User: A site made of open strand edges beside greasy helical surfaces poses a double problem: a binder has to satisfy backbone hydrogen bonds while fitting side chains among hydrophobic and charged neighbours. My target is an Enterobacteriaceae LysR substrate-binding domain-containing protein, and my binder is a 64-residue minibinder.

Target: NIGANPITVKLTLTDREVDLVEEGVDIEIRVGDDINELYIARQLATNRRILCTSPEYLERHGKPESVSALVQHDCLMIQEKNSAFGNWILTDGKQQTHCRLNGFHSSNSGSVVLIWALKGHGITLRSEWDVAQYIERGELVRVLPQWYQEANIWAVYTRRSSSSDRIKICIDFLTEHLAQCLPGGKAPGVL

Starting binder: MDDDEDFEYEIELTARPAGSADPGAEPETITLVLEPTPYDSPPSAFELMAEIARLLARFLEENQ

How do they meet?

Advisor: Two binder strands pair with target strands, a loop reaches toward target W129, and a helix lies against target L11, F173 and their neighbours. All structures and outcomes here are computed predictions, not measurements.

User: Characterise the effect of the binder mutations I30L+P42K+M49K+L60I on binding.

Advisor: Predicted binding suffers greatly, so the start remains the working design. Originally, strand residue I30 rests against target R166. In the helix, P42 grazes target S111, M49 covers target L11 and L13, and L60 meets target I7 and V9. The mutant cannot be placed reliably. Burying a lysine at 49 may be costly, but that mutation is not isolated.

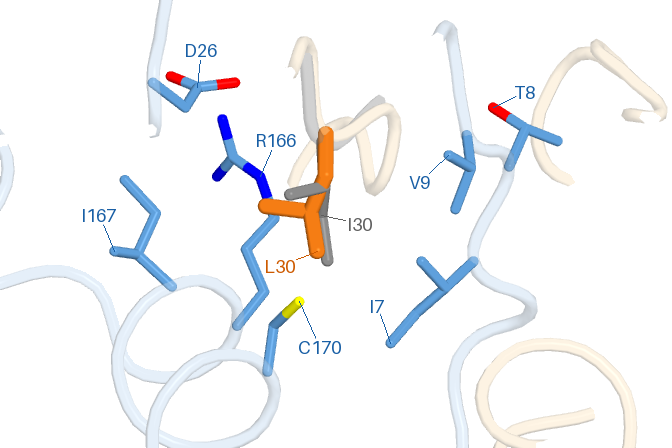
I30L near target I7, V9 and R166, with the old side chain gray, the new one orange and target residues blue. The close-ups each come from a single predicted structure, whose polar contacts are dashed; the discussion ignores those that don't recur across predictions.

User: Should I expect L60W to boost binding?

Advisor: No, expect a steep decline. Helix residue L60 fits against target I7 and V9, and with tryptophan no dependable bound arrangement emerges. The large ring probably lacks room.

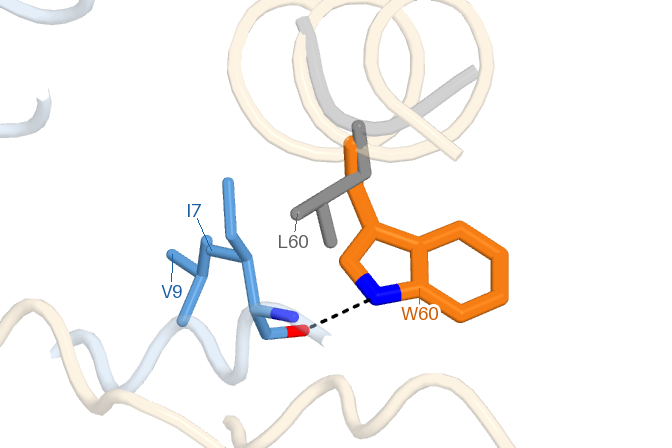
L60W beside target I7 and V9.

User: After I11L+E12D+L32F+L55H, does binding go down?

Advisor: Yes, it is predicted to go down. On the strands, position 11 keeps its backbone pairing, D12 loses target T8, and F32 adds hydrophobic contacts including target V9 and L174. In the helix, H55 loses target F173 and L174. The added packing apparently cannot offset the other changes.

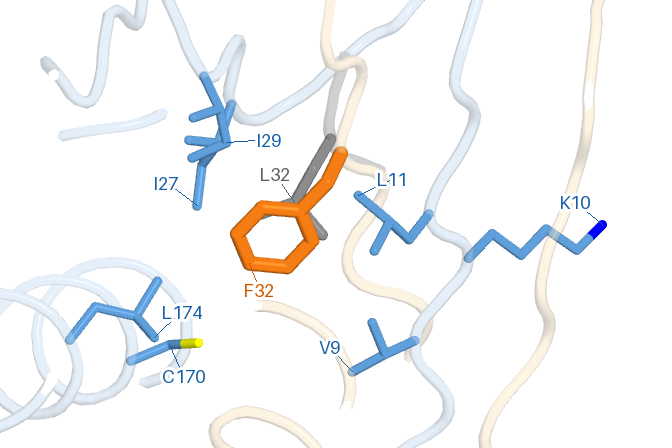
L32F among target V9, L11, I27, I29, C170 and L174.

User: Does L48T render the binder less effective?

Advisor: No, it is modelled as about equally effective, and L48 stays. This helix position trades target W129 for L182, while the binder's loop gains hydrogen bonds to target E80, W129 and D130, which may compensate.

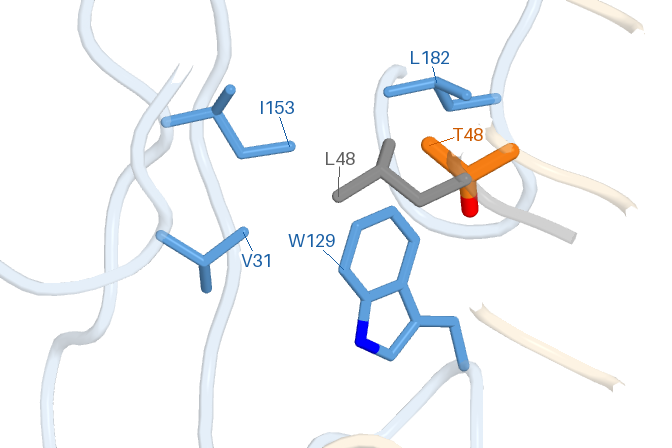
L48T with target W129 and L182.

User: What does I30A do to affinity?

Advisor: It sharply reduces predicted affinity. I30 pairs its backbone with target T8 and K10 and leans on target R166, whereas the mutant has no convincing placement. Alanine offers the same backbone groups, so the side chain's bulk or its preference for strands probably matters.

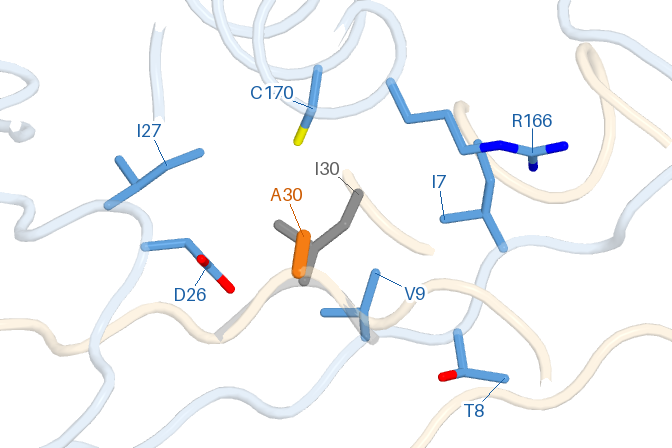
I30A near target T8, V9 and R166.

User: How would you characterise A15L?

Advisor: Predicted binding improves, and this becomes the working design. In the loop after the first strand, A15 makes a backbone hydrogen bond with target I7, while leucine only brushes target P6 and I7. Binder P17 also loses target A4 and N5. These contacts do not explain the gain.

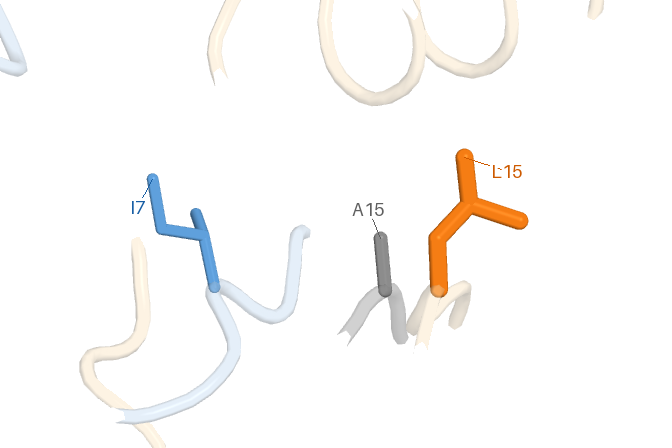
A15L beside target I7.

User: Should I expect a boost from E8Y+L32V+L56V?

Advisor: No, expect a large decline. On the first strand, Y8 gives up a salt bridge to target R16 for packing around it. Helix position 56 shifts from target V9 and L11 to C170 and L174. V32 loses its backbone bonds to target K10 and T12, and binder E28 and I30 lose pairing too, suggesting that the second strand partly peels away.

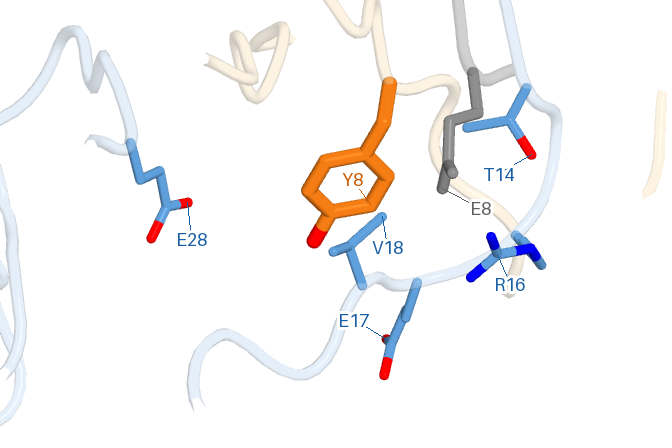
E8Y near target T14, R16, E17 and V18, with the old binder laid onto the new pose.

User: Does binding drop after F7Y+T31S+E35T?

Advisor: No, predicted binding rises instead, and all three mutations join the working design. Strand residue T35 gives up a salt bridge to target R30, but replaces a like-charge encounter with target E28 by a hydrogen bond. Loop residue Y7 adds contact with target T14, and S31 keeps its strand pairing while losing target V25. Relief of repulsion is plausible, though no mutation can take sole credit.

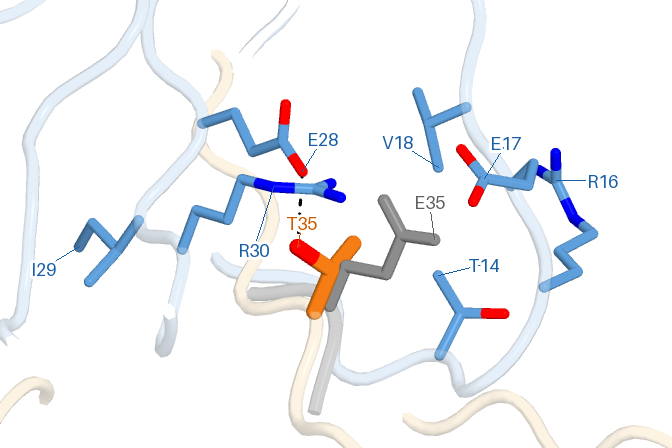
E35T beside target E28, I29 and R30.

User: Does R16K+L32H+T37R+P43R make the binder less effective?

Advisor: Yes, far less effective in the prediction. H32 puts a polar ring among target V9, L11 and I27, a likely penalty. Loop residue R37 swaps a hydrogen bond to target R49 for a salt bridge with target E17, but approaches the positive target R30. Binder K16 and R43 hardly reach the target.

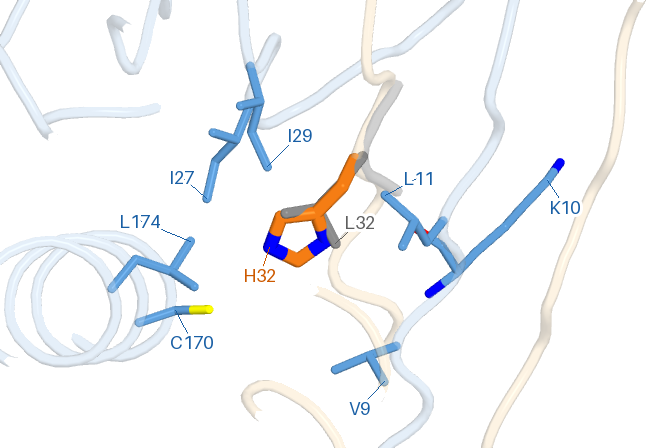
L32H among target V9, L11 and I27.

User: What happens to affinity with D6P+S31D+D40E+S44A?

Advisor: Computed affinity rises, making this the working design. Loop residue P6 removes a negative charge near target D15, at the cost of a salt bridge to target K81. Strand residue D31 bridges to target K10, despite lying near target D26. The longer E40 reaches from its loop to target V31 and S127, and helix residue A44 nestles against target W129 and D130. Charge placement and reach may both contribute.

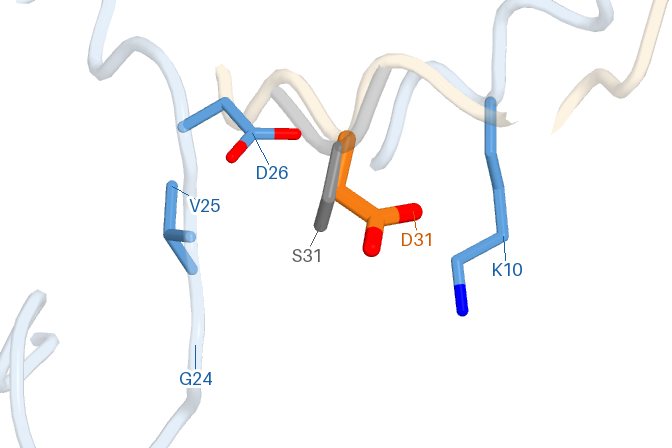
S31D with target K10, V25 and D26.

User: Characterise the effect of I11V+Y39Q+S41T.

Advisor: Modelled binding suffers. V11 retains its strand pairing, and loop residue T41 still bonds to target D130. Nearby, Q39 keeps a hydrogen bond to target E80 but loses packing against target L125 and backbone pairing with target S127. The aromatic ring may help seat this loop.

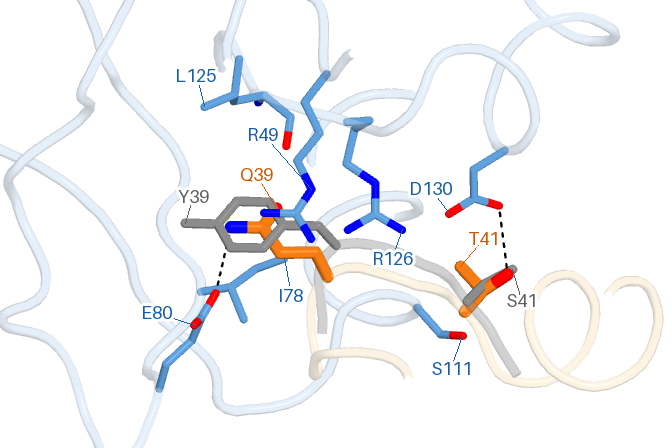
Y39Q+S41T near target R49, I78, E80, L125 and D130.

User: Is E8A+L13M+L34I likely to boost binding?

Advisor: No, expect about the same, so the working design stands. Among these strand positions, A8 loses the salt bridge to target R16, M13 keeps only its backbone pairing with target V9, and I34 adds contact with target L11. Gains and losses may cancel.

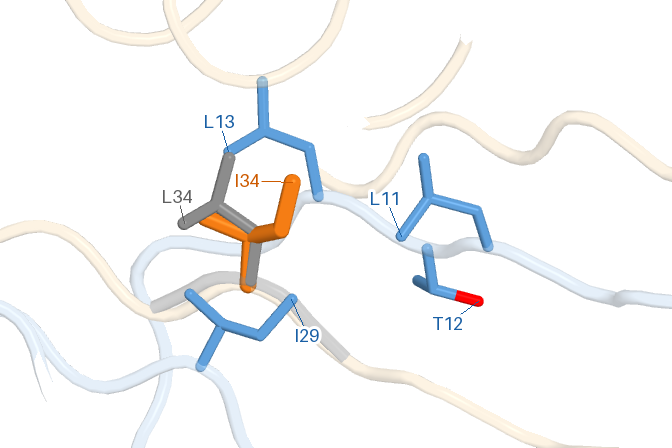
L34I against target L11, L13 and I29.

User: With E47R, does binding go down?

Advisor: No, predicted binding stays about level, and E47 is retained. This helix glutamate has no lasting target contact, and arginine merely skims target W129, D130 and Q133, so the position seems peripheral.

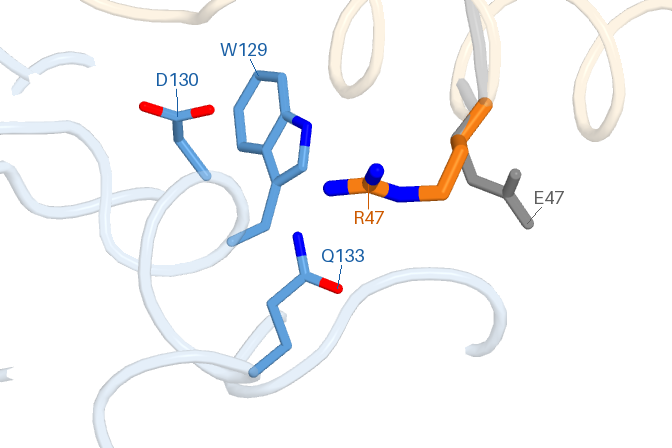
E47R near target W129, D130 and Q133.

User: Does E8D+A25H+I52T+L55N leave the binder less effective?

Advisor: Yes, it is predicted to be much less effective. The shorter D8 loses the salt bridge to target R16, while loop residue H25 settles against target N5. In the helix, T52 loses target I29, and N55 loses target H177 and L178. Since the mutant containing E8A tolerates losing that bridge, the polar helix substitutions are the likelier cause.

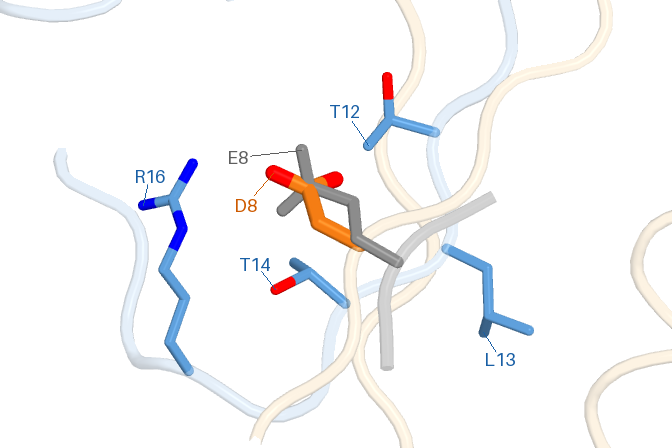
E8D beside target T12, T14 and R16.

User: What does L13T+P42S+L55F do to affinity?

Advisor: It greatly reduces predicted affinity. Strand residue T13 keeps its backbone bond to target V9 but loses the packing there, as does binder I30. In the helix, S42 gains hydrogen bonding to target S111, while F55 loses target L178. Hydrophobic fit may matter more here than added polar contact.

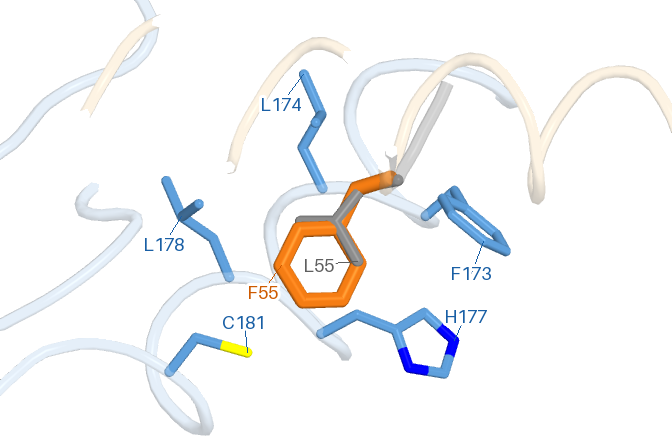
L55F among target F173, H177, L178 and C181.

User: Characterise S41T alone.

Advisor: Predicted binding is essentially unaltered, and S41 stays. Either hydroxyl bonds to target D130. Threonine adds packing there, while binder A44 loses its backbone bond to target W129. This suggests that the decline with I11V+Y39Q+S41T involves the other two mutations.

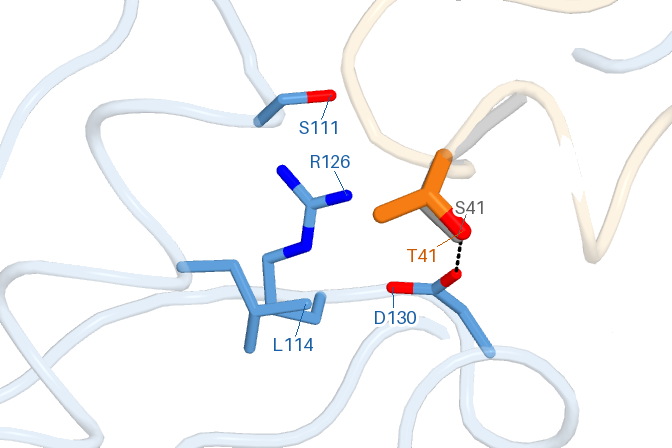
S41T near target S111 and D130.

User: Which design is best overall, and what does this target want?

Advisor: The best carries D6P+F7Y+A15L+T31D+E35T+D40E+S44A and is predicted to bind far better than the start, with a confidently modelled interface.

Final binder: MDDDEPYEYEIELTLRPAGSADPGAEPETIDLVLTPTPYESPPAAFELMAEIARLLARFLEENQ

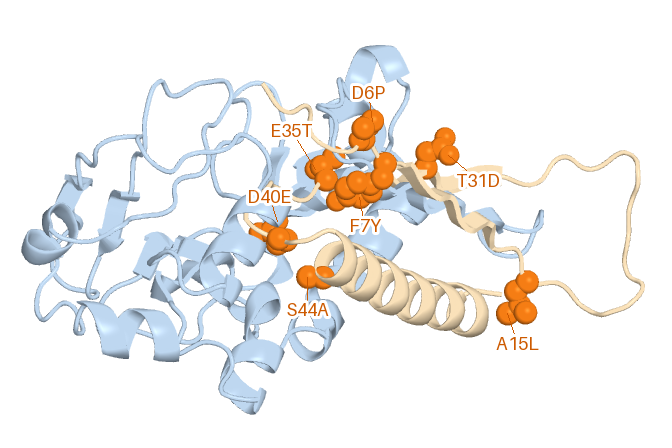
The final complex, with the target pale blue, the binder pale orange and side chains that differ from the start as orange spheres.

The predictions favor preserving backbone pairing along binder positions 9 to 13 and 28 to 35, with isoleucine at 30 and leucine at 32. On the helix, they favor a hydrophobic face of M49, I52, L55, L56, F59 and L60, covering target V9, L11, F173 and their neighbours. In the loop, they favor tyrosine at 39, glutamate at 40 and a small hydroxyl at 41. They also favor an acid at 31 near target K10 and neutral residues at 6 and 35 near target acids.

The clearest things to avoid are alanine at 30 and tryptophan at 60. Polar residues on the helix's hydrophobic face and reshaped side chains at 32 or 55 also look unfavorable, though that evidence, like most of the loop and charge preferences, comes from combined mutations.